The target, a bacterial protein annotated as dihydroorotate dehydrogenase: MDAEIRLVYVTTPDPDIARAIARDVVAGGLAACANILPGMESLYRWLGKLAQAAETVLILKCRAAGFAALAARVKALHPYDVPCIIALPVSDGTPDYLNWLVRESAGVAMPVDEETM

The starting binder, a 126-residue nanobody: EVQLVESGGGLVQPGGSLRLSCAASGRITKGYVLAWYRQAPGKGRELVAGITRIGVAKYADSVKGRFTISRDNAKNTLYLQMNSLRPEDTAVYYCAAVRLYFGPVDLHDVDAVDYWGQGTLVTVSS

Predicted starting complex, target first:
């Protein structure tokens, strides 16, 4: 039972923006972790034309119950008016990893520097 | 509607400093990058620096290390701190707002700018 975890897909204009967002939401405990994948090419429909741009993918993992708060924070930090922020349910995973995700996405803030568990 | 009003230009000796300000009024949503452009006599308008609402900044190579862009979102004000000024920095400096709706915009393309200020003249000469 366990649609408790979300994989959140976000697109950003570049890795600097992705890092700024990732640092904030992971340190704030809204997401347990972030993956930043530079070098993505976007193709999309815009104003009757095919637009193309280089972008960066930001993947976040969080509790389903925390998605609304995570999405609101990502939107507030994001430079686009209408950013891509979408979530997929995680249907399965290794128990230790999923337990860790739940613990570390409880909304408990931490210092960003070198803090260890 | 967005209005942008620059101030702080003037005459300064080489090696000197100036701080430019741009007061933004109207509906500046989070989706606006704010930027400084400049136009030297006989040249086209070129990007100097741009900054997102969250403070991620980019600079033209010619000013990197000497100029610092910043913004105060509470006051809707954009700043450009210009240090170690050179005669080549002489130009009219323009404040600009560029909307990012749901994809990136090339800030070097001046036709992509949504709003311009009136400009403020900076003269660097001995």
């Amino acid at each position: 039972m366990d649609a408790e975890i979300r994989l959140v897909y976000v697109t950003t204009p570049d890795p600097d923006i992705a890092r700024a967002i990732a640092r904030d939401v992971v340190a704030g405990g809204l997401a347990a972790c972030a993956n930043i994948l530079p070098g993505m090419e976007s193709l999309y429909r815009w104003l009757g034309k095919l637009a193309q741009a280089a972008e960066t993918v930001l993947i976040l993992k969080c509790r389903a119950a925390g998605f609304a708060a995570l999405a609101a924070r990502v939107k507030a930090l994001h430079p686009y008016d209408v950013p891509c922020i979408i979530a997929l349910p995680v249907s399965d995973g290794t128990p230790d990893y999923l337990n860790w995700l739940v613990r570390e996405s409880a909304g408990v803030a931490m210092p960003v520097d070198e803090e260890t568990m | 509607e967005v209005q942008l009003v620059e101030s702080g230009g003037g005459l300064v000796q080489p090696g000197g400093s100036l701080r430019l300000s741009c007061a933004a009024s109207g509906r500046i949503t989070k989706g606006y990058v704010l930027a400084w452009y400049r136009q030297a006599p006989g040249k086209g308008r070129e990007l100097v620096a741009g900054i997102t609402r969250i403070g991620v900044a980019k600079y033209a190579d010619s000013v990197k290390g000497r100029f610092t862009i910043s913004r105060d979102n509470a006051k809707n004000t954009l700043y450009l701190q210009m240090n170690s000024l050179r005669p080549e920095d002489t130009a009219v400096y323009y404040c600009a707002a560029v909307r990012l709706y749901f994809g990136p915009v090339d800030l070097h393309d001046v036709d992509a700018v949504d709003y311009w200020g009136q400009g403020t003249l900076v003269t660097v000469s001995s």

The site centred on a target loop running from H78 to V82, with the acidic D81 as its busiest residue. Around it lay the target's strand residues Y44 and W46 and its helix residues I17 and L77. Numbering is sequential along each chain and follows no antibody scheme.

The nanobody's CDR3 lay along that loop, with L100 and Y101 hydrogen-bonding backbone to backbone with the target and R99 forming a salt bridge to target D81. From CDR1, K30 bonded to the target backbone at K75, H78 and Y80, while CDR2 covered target D14, D16, I17 and L77. Every structure and outcome here was computed, not measured. Each mutant was compared with the reference, meaning the best design up to that point.

## Mutant 1: Y101→R + F102→I

Swapping Y101→R + F102→I left computed binding about the same. Arginine kept the backbone bonds to target D81 and V82 and still leaned on W46, though it gave up tyrosine's packing against D81 and V82. Isoleucine touched target Y44, W46 and V82, as phenylalanine had. The starting design remained the reference.

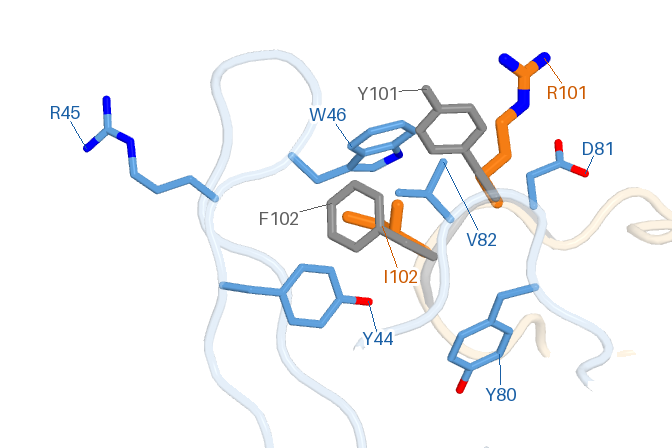
Y101→R + F102→I beside target Y44, W46, D81 and V82, with old side chains in gray, new ones in orange and target residues in blue. Here and below, any dashes link polar atoms that lie close in one sampled model; some don't hold up in repeat predictions, and the text doesn't count them.

## Mutant 2: T29→I + P104→Q

T29→I + P104→Q was predicted to weaken binding. Threonine had hydrogen-bonded to target D81, and proline had rested against target P13, A53 and E55. The mutant could not be placed reliably on the target, so its contacts were unknown. Losing either the hydroxyl or proline's rigidity may have mattered.

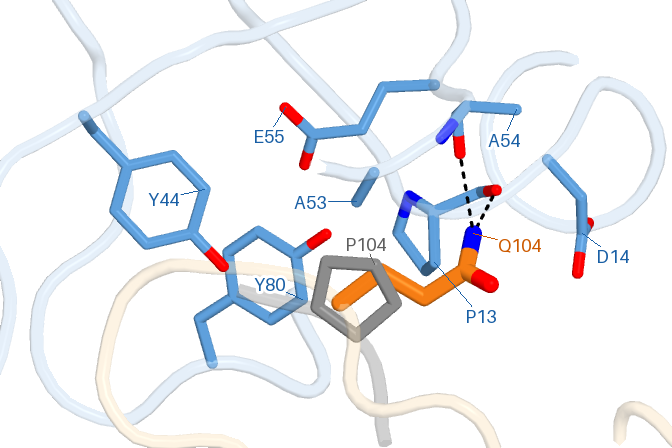
P104→Q near target P13, A53 and E55.

## Mutant 3: Y101→R + H108→Y

With Y101→R + H108→Y, computed binding went down. Binder Y101 had packed against target W46, D81 and V82, whereas H108 had made no lasting contact, and the mutant gave no dependable structure. The same arginine had been tolerated in mutant 1, and the contacts did not explain the difference.

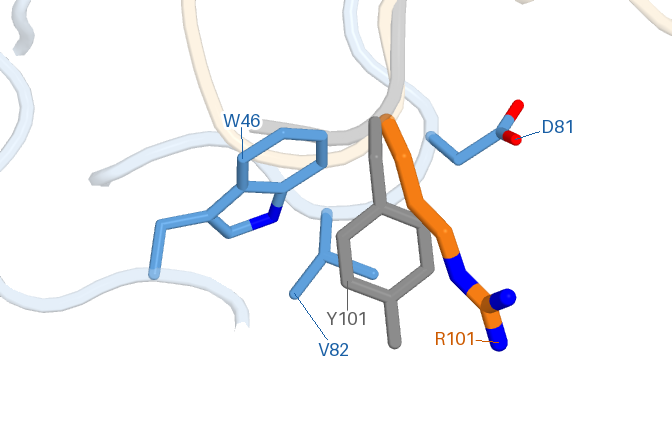
Y101→R alongside target W46, D81 and V82.

## Mutant 4: T29→N + I54→T

The pair T29→N + I54→T was predicted to destabilize the complex, and its binding geometry was uncertain. Asparagine may not have reproduced threonine's bond to target D81. At binder position 54, a smaller, more polar side chain would offer less hydrophobic surface to target L77.

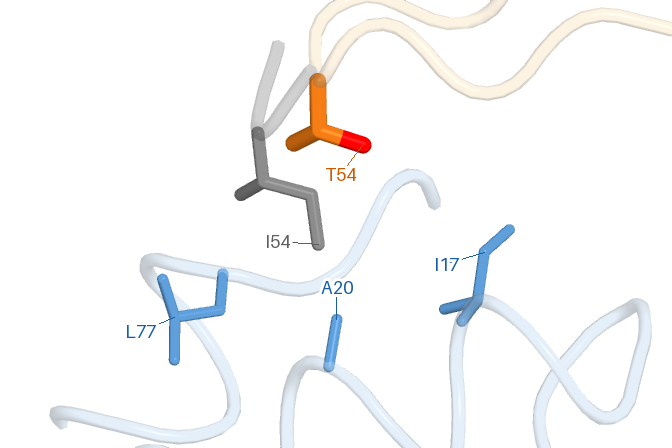
I54→T with target I17, A20 and L77.

## Mutant 5: R99→L + P104→Y

Computed binding fell with R99→L + P104→Y. Leucine could not replace the salt bridge to target D81, and tyrosine put a large ring where a compact proline had met target P13, A53 and E55. No trustworthy arrangement emerged, and either swap could have been responsible.

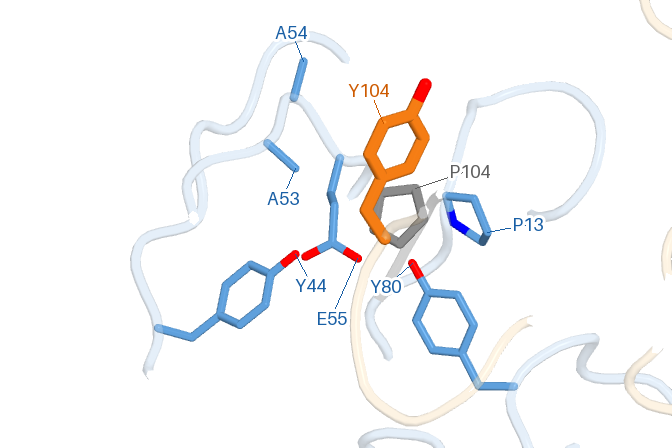
P104→Y among target P13, Y44, A53 and E55.

## Mutant 6: Y101→W + G103→S

Y101→W + G103→S made essentially no difference to predicted binding. Tryptophan kept the backbone bonds and covered target W46 and V82. Serine packed against and hydrogen-bonded to target Y44, which glycine had only grazed. Elsewhere, binder R53 gained a bond to the target's A76 backbone, while binder K58 lost its salt bridge to D14. Gains and losses may have cancelled, and neither swap was kept.

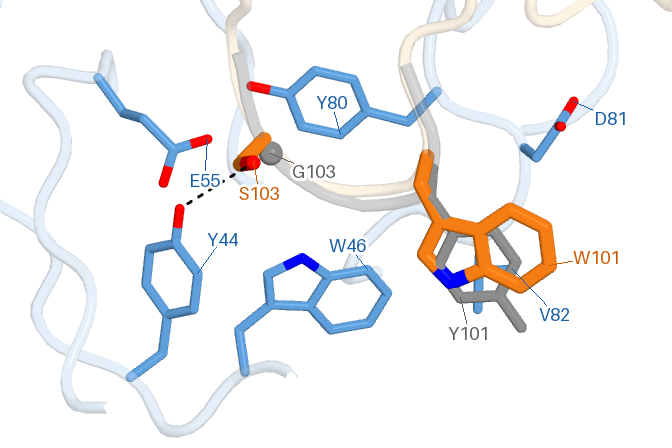
Y101→W + G103→S next to target Y44, W46 and V82.

## Mutant 7: L100→I + Y101→W

L100→I + Y101→W was predicted to weaken binding. Leucine had lain against target P79 and Y80 while its backbone bonded to D81, and the new contacts could not be resolved. Since tryptophan had been tolerated in mutant 6, suspicion fell on isoleucine, which branches closer to the backbone, though it was never tested alone.

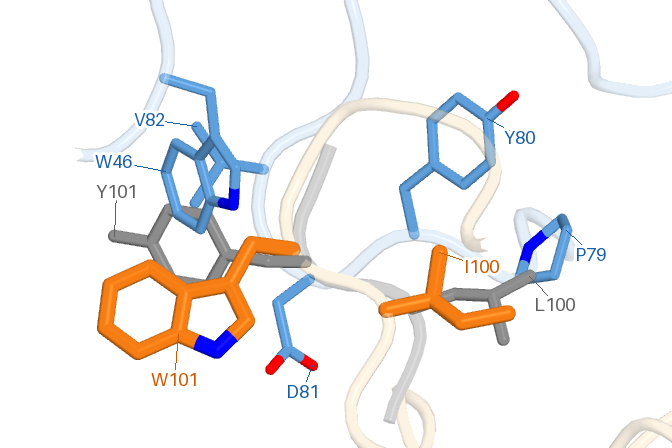
L100→I + Y101→W with target W46, P79, Y80 and D81.

## Mutant 8: V56→I + L100→D

Combining V56→I + L100→D lowered computed binding and left no clear docking position. The first swap modestly enlarged a side chain that had touched target D16 and I17. The second replaced a hydrophobic partner of target P79 and Y80 with a negative charge near D81, which seemed the likelier problem.

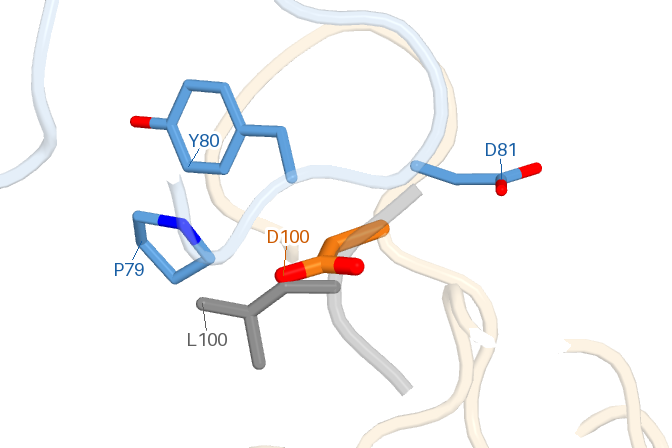
L100→D beside target P79, Y80 and D81.

## Mutant 9: G31→R + R99→G

G31→R + R99→G was predicted to destabilize the complex. The original residues had each engaged target D81, glycine through its backbone and arginine through its charge. Moving the arginine from CDR3 to CDR1 apparently did not preserve that arrangement, although the model was too uncertain to show what replaced it.

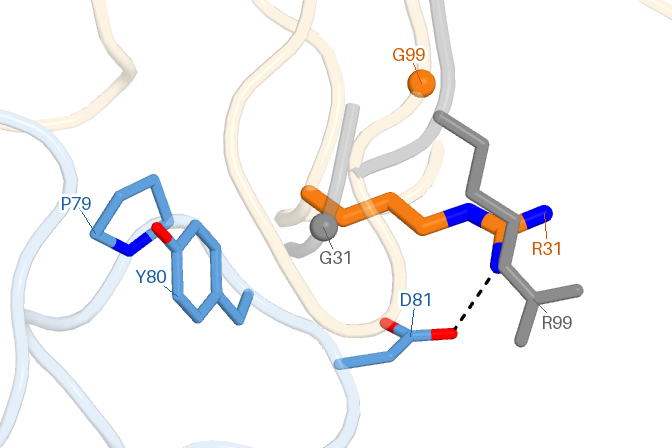
G31→R + R99→G around target P79, Y80 and D81.

## Mutant 10: R99→Y + Y101→F

R99→Y + Y101→F was predicted to strengthen binding. Y99 traded the salt bridge with target D81 for a hydrogen bond plus packing, and F101 retained the backbone bonds and the contact with target W46 and V82. Binder K30 picked up target A76, while G31 lost its bond to target D81 and L100 slipped off target P79.

A ring that both covered and bonded to D81 may have suited it better than a flexible charge, but the swaps were not separated. Both were carried into the new reference.

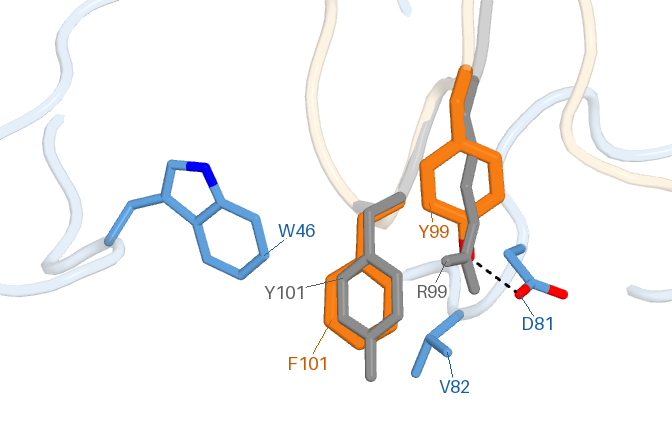
R99→Y + Y101→F near target W46, D81 and V82.

## Mutant 11: G31→S + F102→I

With G31→S + F102→I, computed binding went up. Where glycine had only brushed the target loop, serine nestled against D81 and hydrogen-bonded to its backbone. Isoleucine kept phenylalanine's target partners Y44, W46 and V82, and binder L100 regained target P79. The serine bond was the most visible gain, though a better fit of isoleucine could also have contributed. This mutant became the reference.

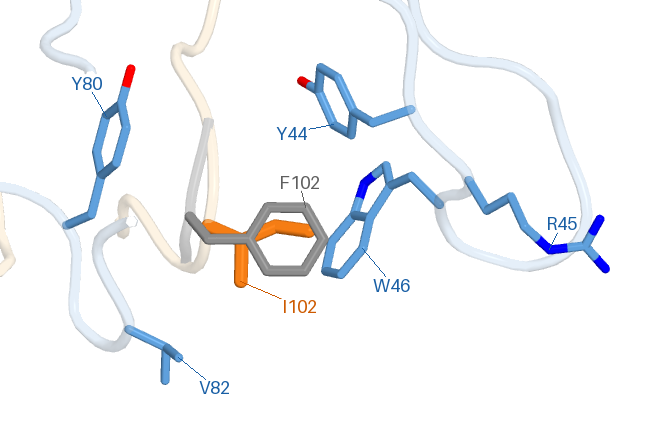
F102→I among target Y44, W46 and V82.

## Mutant 12: S31→Y + I54→G

S31→Y + I54→G was predicted to destabilize the complex severely. Tyrosine lay against target Y80 and D81 without serine's hydrogen bond, and glycine gave up the contact with target L77. Binder K30 also lost its bonds to the target backbone at H78 and Y80 and its contact with A76, suggesting that a bulky neighbour had displaced it. A new backbone bond from binder P104 to target Y44 did not compensate.

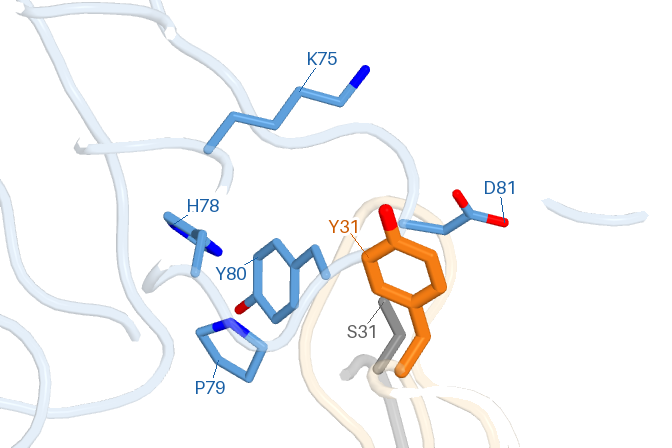
S31→Y alongside target H78, Y80 and D81.

## Mutant 13: I54→P + F101→D

Computed binding dropped steeply with I54→P + F101→D, and no credible complex was modelled. Isoleucine had covered target L77, and phenylalanine had covered target W46 and V82. Aspartate would bring a charge to that hydrophobic patch, next to the target's own D81, while proline may have distorted CDR2.

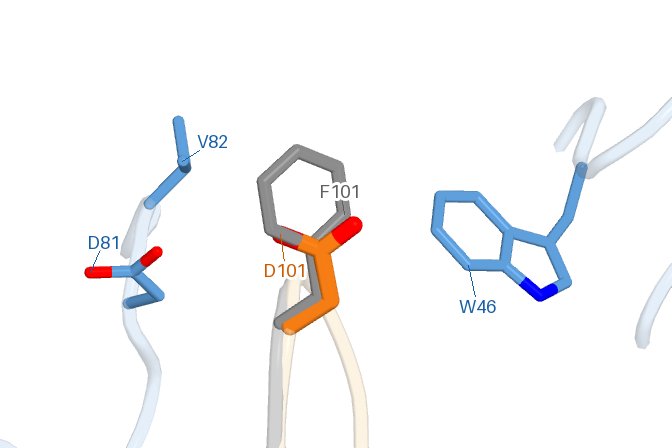
F101→D with target W46, D81 and V82.

## Mutant 14: Y99→V + L100→F

The swaps Y99→V + L100→F were predicted to weaken binding greatly. Valine lacked the reach and hydroxyl with which tyrosine had engaged target D81, and phenylalanine may have been too large for leucine's place against target P79 and Y80. Without a reliable structure, both explanations remained inferences.

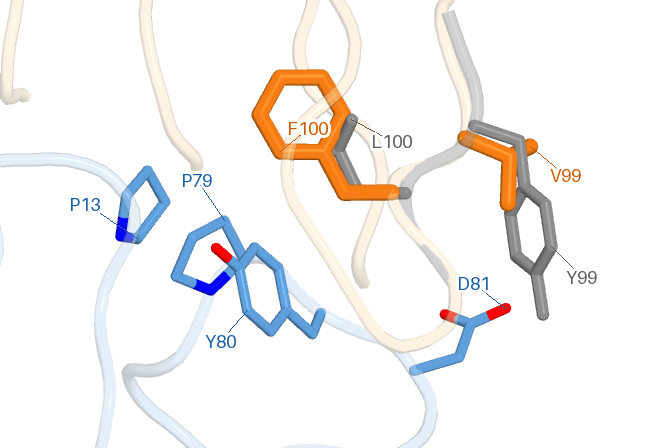
Y99→V + L100→F beside target P79, Y80 and D81.

## Mutant 15: Y99→R + F101→P

Y99→R + F101→P sent computed binding sharply down. Arginine restored the salt bridge to target D81, and binder S31 shifted its bond from that residue's backbone to its side chain. Proline still touched target W46 but no longer packed against V82. The model retained backbone bonding at position 101, yet proline has no amide hydrogen to donate, so poorer pairing may have added to the cost of removing the aromatic rings.

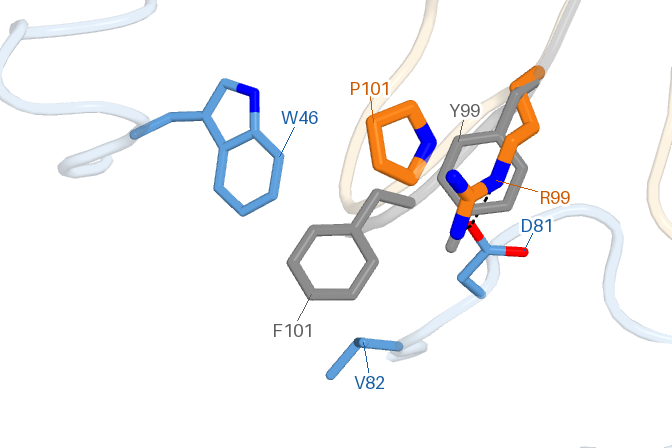
Y99→R + F101→P next to target W46, D81 and V82.

## Mutant 16: S31→R + G103→L

S31→R + G103→L was predicted to destabilize the complex substantially. Arginine exchanged serine's backbone bond for a salt bridge with target D81, leucine packed against target Y44 and W46 where glycine had made little contact, and binder R53 bonded to the target's A76 backbone. However, binder K30 lost its bonds to target K75 and H78 and its contact with A76. As in mutant 12, a large residue at 31 seemed to unseat the lysine.

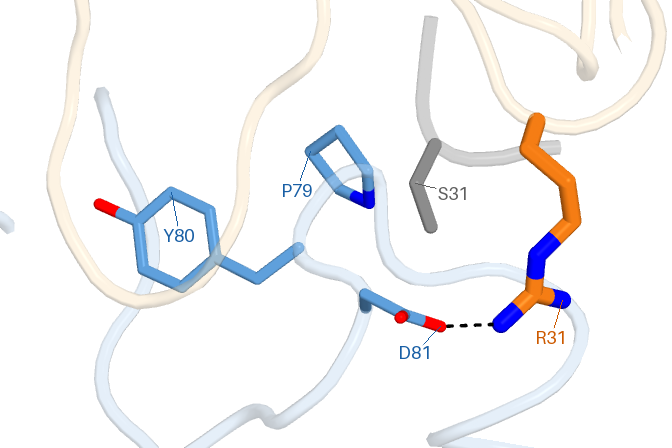
S31→R near target P79, Y80 and D81.

## Mutant 17: T52→V + F101→Y

T52→V + F101→Y was predicted to stabilize the complex. In the reference, threonine had packed only against target I17, whereas valine reached P79 as well. Replacing a hydroxyl with a methyl plausibly suited those nonpolar neighbours. Tyrosine made the same contacts as phenylalanine, so the structure pointed toward valine without proving its role. Both swaps passed into the reference.

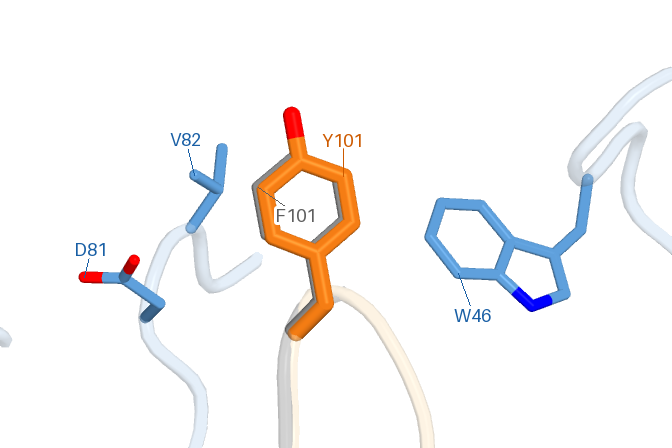
F101→Y beside target W46, D81 and V82.

## Mutant 18: S31→G + I102→F

With S31→G + I102→F, computed binding went down. Glycine lost serine's bond and packing at target D81 and merely skimmed the loop, while phenylalanine met the same target residues as isoleucine. This reversal of mutant 11 supported the value of that pair, again without separating its members, and the reference stood.

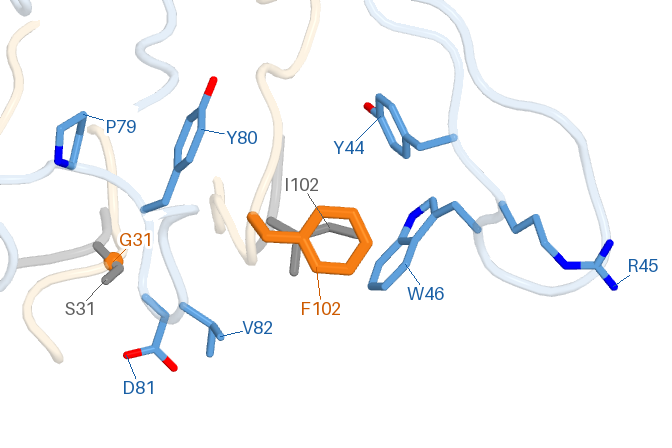
S31→G + I102→F with target Y44, W46, D81 and V82.

## The resulting design

The best design overall was mutant 17: EVQLVESGGGLVQPGGSLRLSCAASGRITKSYVLAWYRQAPGKGRELVAGIVRIGVAKYADSVKGRFTISRDNAKNTLYLQMNSLRPEDTAVYYCAAVYLYIGPVDLHDVDAVDYWGQGTLVTVSS

It differed from the start by G31→S + T52→V + R99→Y + F102→I, position 101 having returned to tyrosine. Its predicted binding was far stronger than that of the starting nanobody, and its interface was modelled with confidence.

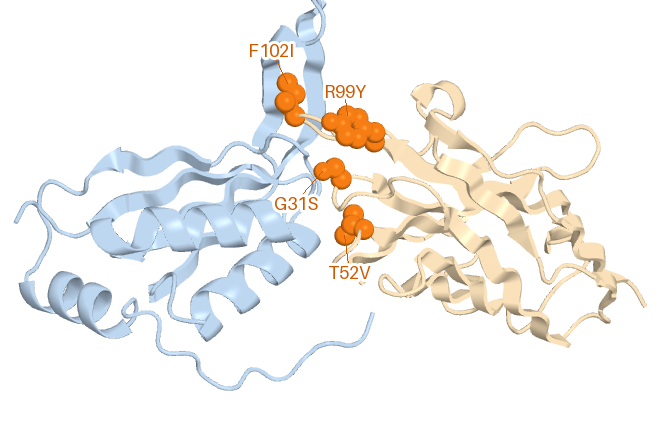
The whole final complex, with the target in pale blue, the binder in pale orange and side chains that differ from the start as orange spheres.

## What this target wants from a binder

The predictions favored a CDR3 that paired its backbone with target D81 and V82 and covered the surrounding hydrophobic surface. That meant leucine at binder position 100 against target P79 and Y80, tyrosine or phenylalanine at 101 against W46 and V82, and isoleucine at 102 among Y44, W46 and V82. Around target D81, they favored designs with neutral hydrogen-bonding partners, a tyrosine at 99 and a small serine at 31, over those offering an arginine salt bridge.

At the edges, the favored design kept binder K30 bonded to the target backbone and binder K58 paired with target D14. Its nonpolar V52, I54 and V56 covered target I17, L77 and P79, and its compact P104 sat against target A53, E55 and Y80.

The predictions disfavored designs with bulk at binder position 31, aspartate at 100 or 101, proline at 101, aliphatic residues or glycine at 99, or replacements for T29, I54, L100 or P104. Because every swap came with a partner, these were trends across mutants. Extra contacts alone were not enough: the designs with the best computed binding added theirs while leaving K30 and the CDR3 backbone pairing in place.